# Residue replacements in a nanobody against Death-on-curing protein

The target was the Death-on-curing protein from Actinomycetes.

Target sequence: MTEYLDRDDVLVAGAAGVGVEFRVADYGLLDAAVARPQATAFGVDAYPDLFTKAAALLQFLVRNHALVDGNKRTAWAAAWTFLYLNGVELDPDVDVDDAENFINSVVTEGDSQLSELAPELRAFSSE

Starting nanobody sequence: QVQLVESGGGLVQPGRSLRLSCAASGYEDGKNGEAWYRQAPGKQRELVASIRKNGRIYYADSVKGRFTISRDNGKNTVYLQMNSLKPEDTAVYYCNVKYRKYWGQGTQVTVSS

All structures were generated by computer, and the effects on binding were predicted from them, not measured.

Round 1. R100I, in the nanobody's CDR3 loop, was predicted to be very harmful. Arginine had formed a hydrogen bond with target S105 and a salt bridge with target E120. Isoleucine could offer neither, and the variant had no reliable binding position. A hydrophobic side chain may have been a poor neighbour for these polar groups. The starting design remained the parent sequence.

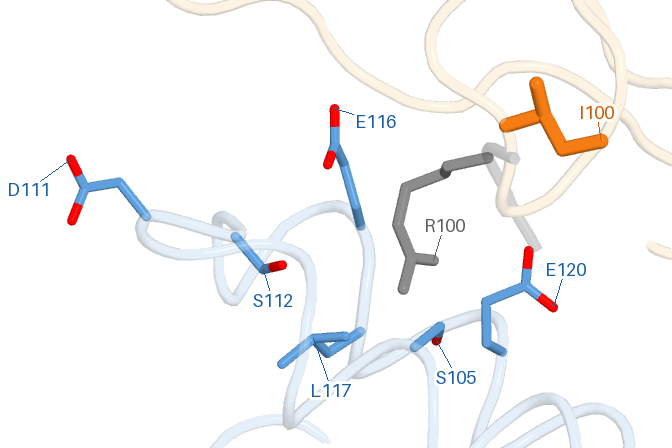
R100I is shown near target S105, E116 and E120, with the old side chain gray, the new one orange and target residues blue. Each close-up shows one of several predicted models, with close polar atoms joined by dashes; the text counts only contacts that most of the models share.

Round 2. Together, G33L/N54F/Y99K were predicted to do severe harm. In the binder, G33 of CDR1 had made no steady contact, while N54 of CDR2 had hydrogen-bonded to target D91 and the D93 backbone. Y99 of CDR3 had hydrogen-bonded to target D98 and rested against D98, N101, F102, E120 and F124. The variant could not be placed with confidence, and no single replacement could be blamed.

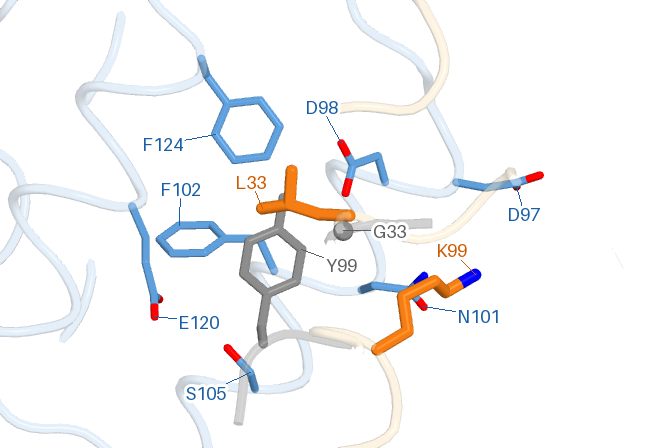
Y99K and G33L are shown with target D98, N101, F102 and F124.

Round 3. R100L was also predicted to be highly harmful. Leucine could not reproduce arginine's bonds to target S105 and E120, and no dependable complex emerged. Since two differently branched hydrophobic residues fared alike, their nonpolar character seemed a likelier cause than their exact shape.

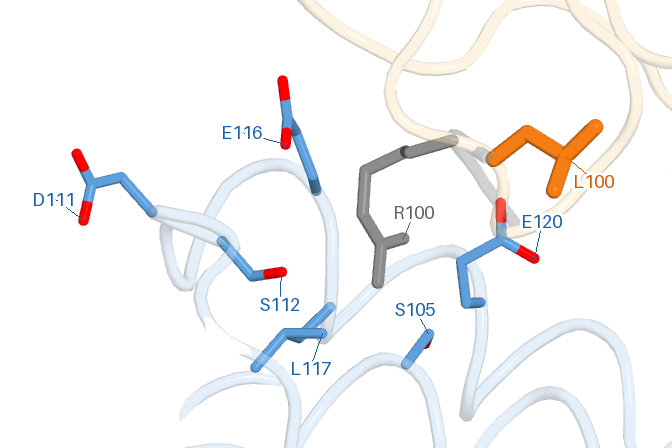
R100L is shown beside target S105, L117 and E120.

Round 4. The prediction for Y99N was harmful. Of tyrosine's broad set of contacts, asparagine kept only packing against target N101. The binder gained contacts elsewhere, including R52 against target D98, but lost others, such as the hydrogen bond from N54 to target D91. A small amide probably could not cover the surface that the ring had occupied.

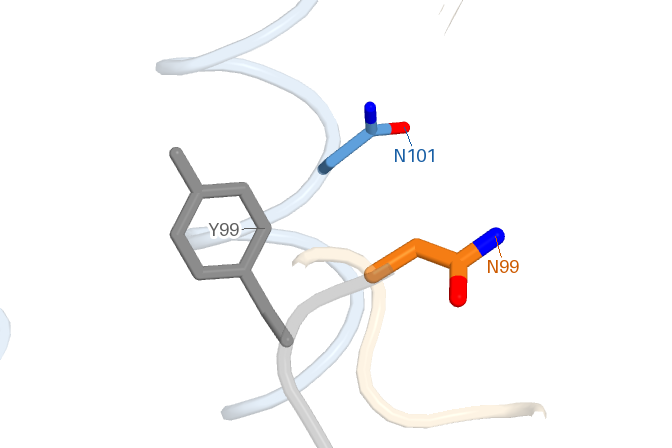
Y99N is shown next to target N101.

Round 5. N54V/Y99W/R100Y was predicted to be strongly harmful. Valine removed the amide that had bonded to target D91 and D93, tryptophan enlarged the ring beside target F102 and F124, and tyrosine removed the charge paired with target E120. Without a trustworthy model of the complex, the part played by each remained unclear.

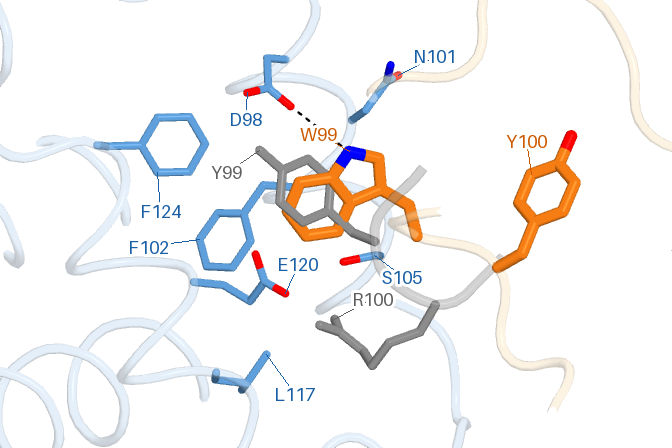
Y99W and R100Y are shown among target F102, S105, E120 and F124.

Round 6. In CDR2, Y58Q was predicted to be harmful. Tyrosine had lain across target P119, R122 and A123, whereas glutamine reached only A123. Binder L47 also lost its packing against target E120. A flat ring probably covered this stretch of helix better than a narrow, flexible side chain.

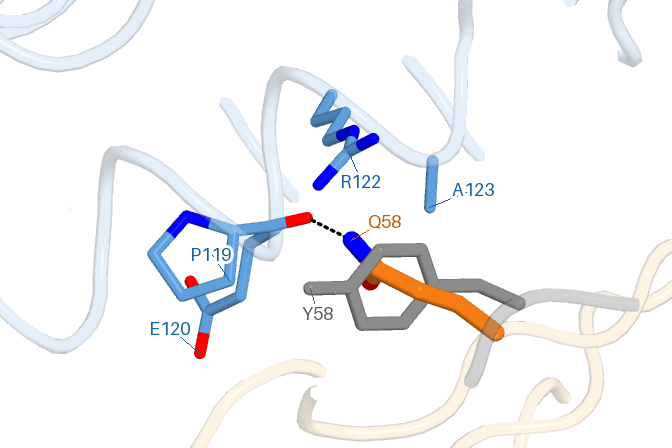
Y58Q is shown with target P119, R122 and A123.

Round 7. Y99L came out as harmful in the prediction. Leucine still touched target N101, F102 and E120, but gave up F124 and both the packing and the hydrogen bond with D98. Hydrophobic bulk alone seemed insufficient at a site where an aromatic ring with a polar group could reach both acidic and aromatic partners.

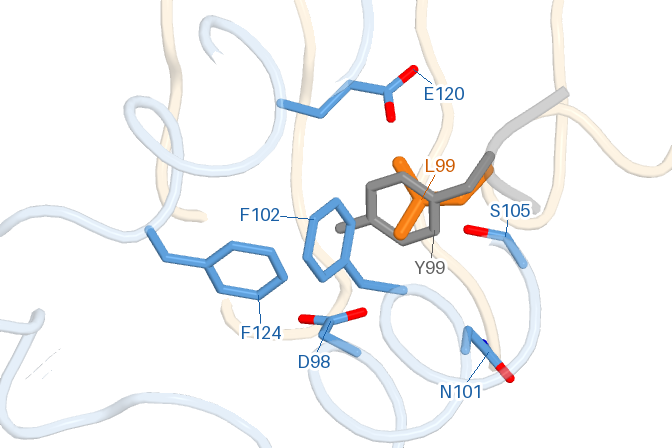
Y99L is shown with target D98, N101, F102 and F124.

Round 8. Considerable harm was predicted for R56I/Y58F/Y99I. In CDR2, R56 had formed a salt bridge with target D91 and a hydrogen bond to the target's S126 backbone. Isoleucine could make neither, and the other replacements removed the hydroxyl of binder Y58 and the whole ring of binder Y99. The variant had no credible placement, so their effects could not be separated.

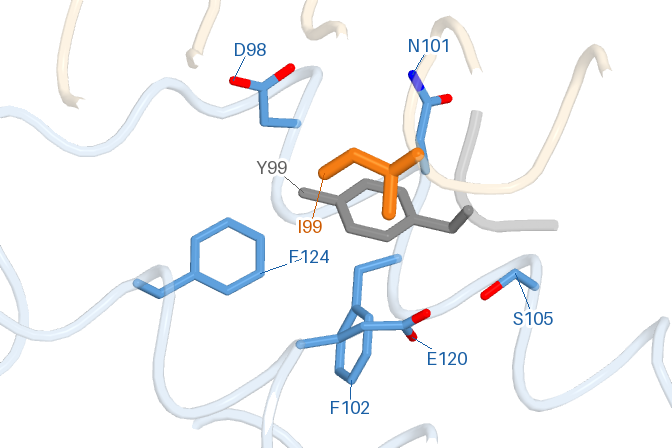
Y99I is shown near target D98, F102, E120 and F124.

Round 9. N54Y/Y58V/Y99H was predicted to be very harmful. It put a bulky ring where asparagine had bonded to target D91, and shrank the side chains that had covered target P119 and F102. Poorer fit was a plausible cause, but the modelled complex was too uncertain to show it.

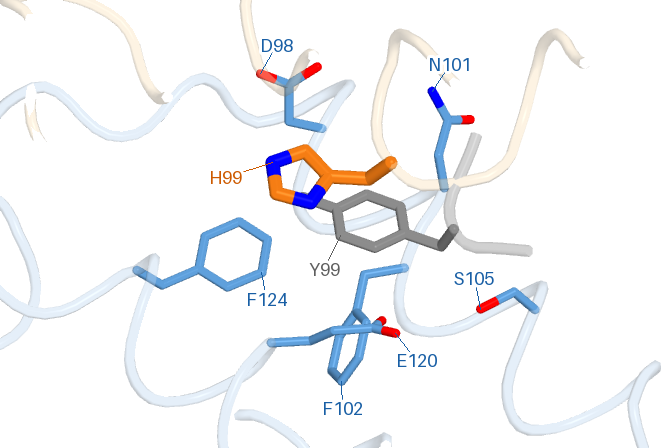
Y99H is shown beside target D98, N101, F102 and F124.

Round 10. R52F/R56K/Y99W was predicted to be helpful, and this variant became the parent sequence. Binder F52 gave up arginine's salt bridge with target D91 and hydrogen bond to the A123 backbone, but kept the packing against A123 and F124 and extended it to V94 and D98. Binder K56 lay against target D91, V94 and F124 and hydrogen-bonded to the backbone of A123 and S125. Binder W99 retained tyrosine's contacts, including the hydrogen bond to target D98. Broader nonpolar packing may have outweighed the lost polar bonds, although this round alone could not credit any one replacement.

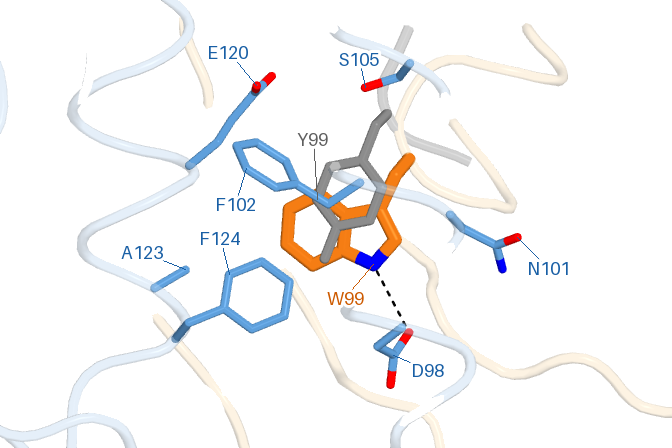
Y99W is shown among target D98, N101, F102, E120 and F124.

Round 11. K53Y, in CDR2, was predicted to be harmless but brought no gain, so it was not kept. Tyrosine lost lysine's salt bridge with target D97 while preserving the packing against target D95 and the hydrogen bond from its own backbone to target D98. A backbone bond needs no particular side chain, which may explain the tolerance.

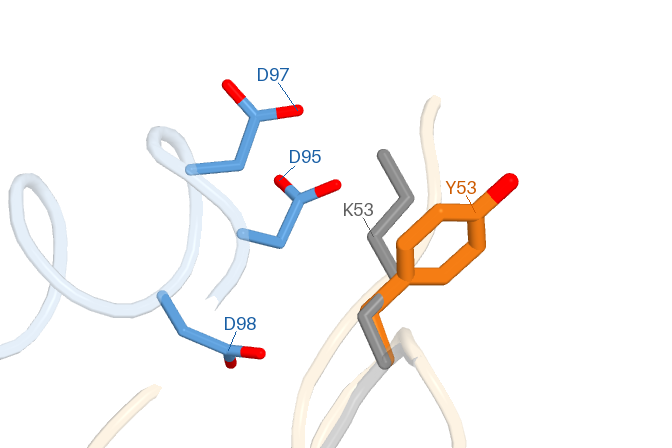
K53Y is shown with target D95, D97 and D98.

Round 12. Restoring arginine with K56R was predicted to be harmful. It kept the hydrogen bonds to the target backbone and added a salt bridge with target D91, but no longer touched V94 or F124. Binder F52 also lost target V94, and binder W99 lost its hydrogen bond to target D98. This single reversal supported lysine in this setting, perhaps because its slimmer tip fitted better among its neighbours.

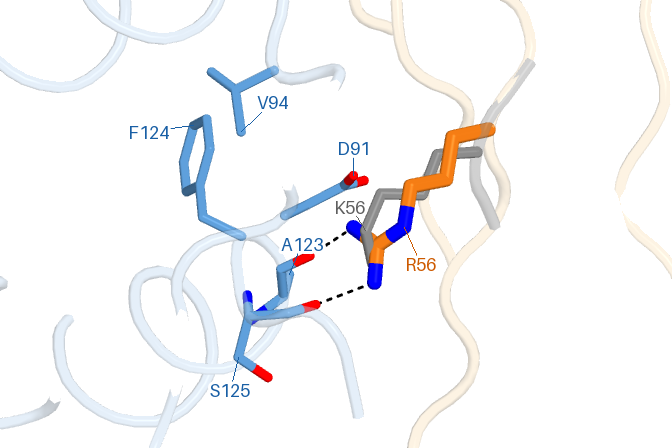
K56R is shown near target D91, V94, A123, F124 and S125.

Round 13. R100S was predicted to be helpful and was carried into the parent sequence. Arginine's bonds to target S105 and E120 disappeared, and serine made no steady contact of its own. Elsewhere, binder K53 gained salt bridges with target D95 and D98, and binder Y58 regained target P119, although binder F52 lost target V94 and D98. A small polar residue may have let the nanobody settle differently without placing a hydrophobic group beside target E120. Isoleucine and leucine had been tried in a different parent sequence, so the comparison with them was indirect.

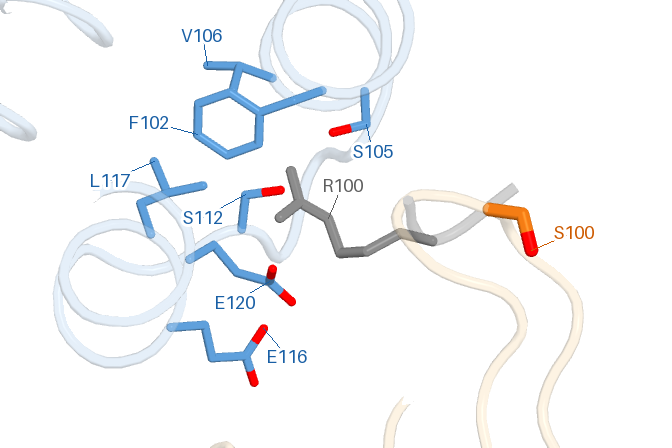
R100S is shown with target S105, E116, L117 and E120.

Round 14. For N32S/F52R/W99Y, the prediction was severely harmful. N32 of CDR1 had only grazed target D98 and N101, while binder F52 and W99 had both leaned on target F124. No convincing complex was obtained. R52 and Y99 had been accommodated in the starting design, so their fit may have depended on the surrounding residues, though N32S could also have contributed.

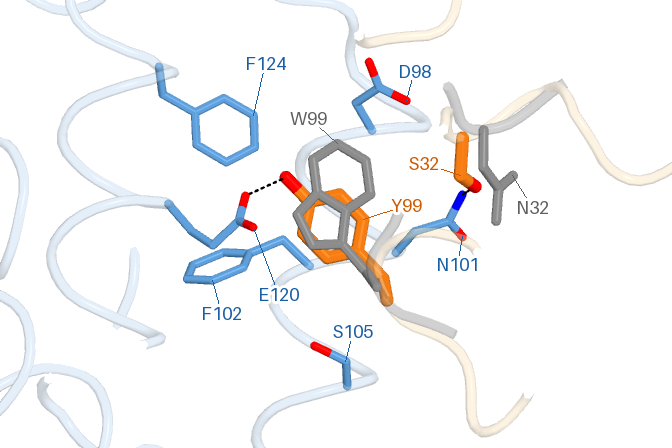
W99Y and N32S are shown beside target D98, N101, F102 and F124.

Round 15. K56Q/W99N/S100Q was predicted to be highly harmful, leaving the binding position unresolved. It removed the charge of binder K56, by then paired with target D91, traded the large ring against target F102 and F124 for a small amide, and lengthened a side chain with no steady contact. The result agreed with round 4 without isolating binder position 99.

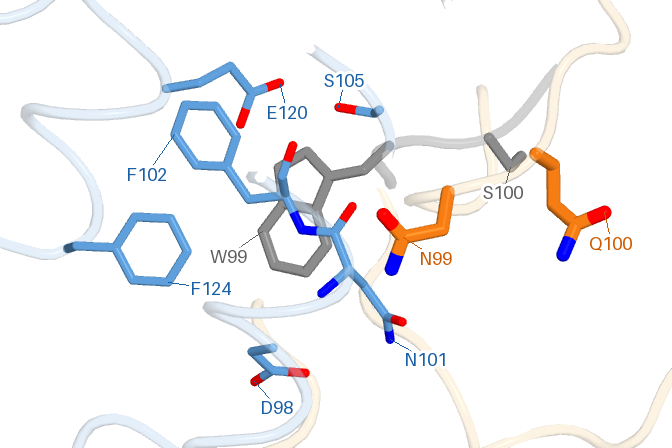
W99N and S100Q are shown with target D98, F102, S105 and F124.

Round 16. Tried in the updated parent sequence, Y58Q was predicted to be very harmful. It again removed the ring spanning target P119, R122 and A123, and this time the nanobody could not be positioned reliably. The larger penalty than in round 6 suggested that the interface had come to depend more on this tyrosine.

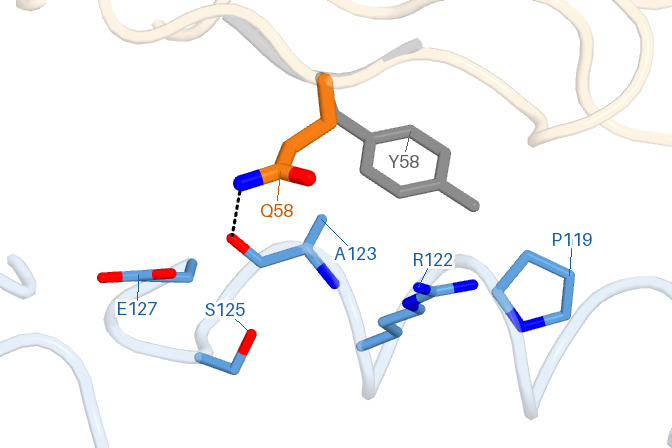
Y58Q is shown near target P119, R122, A123 and S125.

Round 17. K98M, in CDR3, was predicted to be harmful. Neither lysine nor methionine made steady contact with the target, so direct contacts did not explain the result. Binder Y37 lost its packing against target E116, as did binder Y58 against target P119, hinting at an indirect effect.

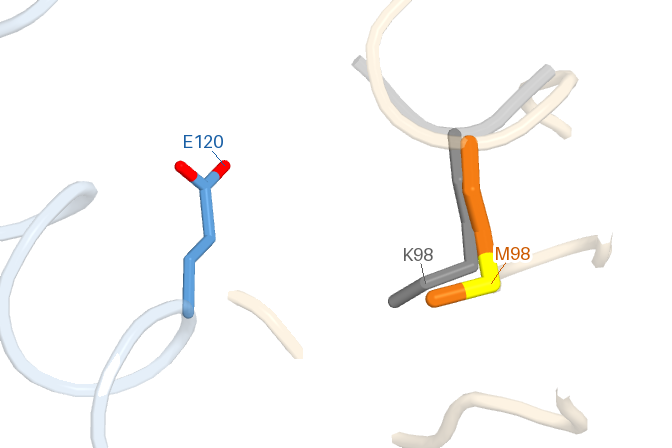
K98M is shown with target E120.

Round 18. Harm was also predicted for S100Q. Like serine, glutamine had no steady partner on the target. Some contacts appeared elsewhere, including binder W99 against target E120, but binder K53 lost its salt bridge with target D98 and binder Y58 lost target P119. Both had been gained with serine, suggesting that the longer side chain partly undid that arrangement.

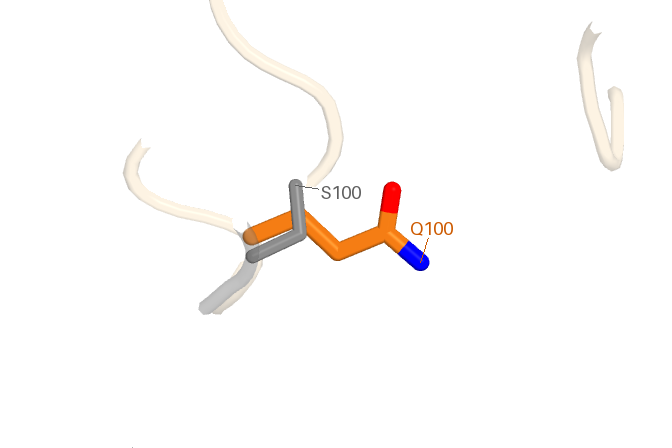
S100Q is shown with no target residue close enough to be drawn.

The best design was the one from round 13, carrying R52F/R56K/Y99W/R100S. It was predicted to bind far better than the starting nanobody, with moderate confidence in its modelled interface.

Final sequence: QVQLVESGGGLVQPGRSLRLSCAASGYEDGKNGEAWYRQAPGKQRELVASIFKNGKIYYADSVKGRFTISRDNGKNTVYLQMNSLKPEDTAVYYCNVKWSKYWGQGTQVTVSS

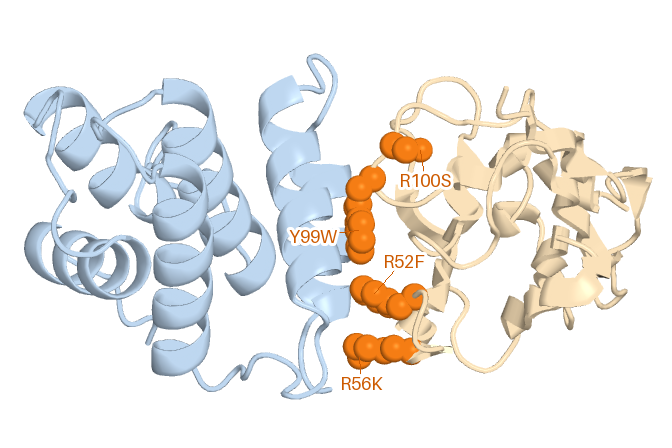
The whole final complex is shown with the target pale blue, the binder pale orange and the side chains that differ from the start as orange spheres.

Overall, the predictions favored aromatic side chains against the target's helices, with lysines reaching its acidic residues. Binder W99 covered target D98, N101, F102 and F124, binder Y58 covered target P119, R122 and A123, and binder F52 met target A123 and F124. The separate benefits of F52 and W99 were never established. At binder position 56, lysine was preferred to arginine and combined packing, bonds to the target backbone and a salt bridge with target D91. Binder K53 paired with target aspartates, though tyrosine was tolerated there in an earlier parent sequence. The unchanged framework added support: binder Y37, Q44, R45, L47 and D61 engaged the target helix from S115 to R122.

The predictions also favored a small polar serine at binder position 100 and lysine over methionine at binder position 98, although neither made steady contact. They disfavored nonaromatic residues at binder positions 58 and 99, and bulky hydrophobic residues at binder position 100. A salt bridge alone was no guarantee of better predicted binding, as the arginines at binder positions 56 and 100 both made one and were both outperformed.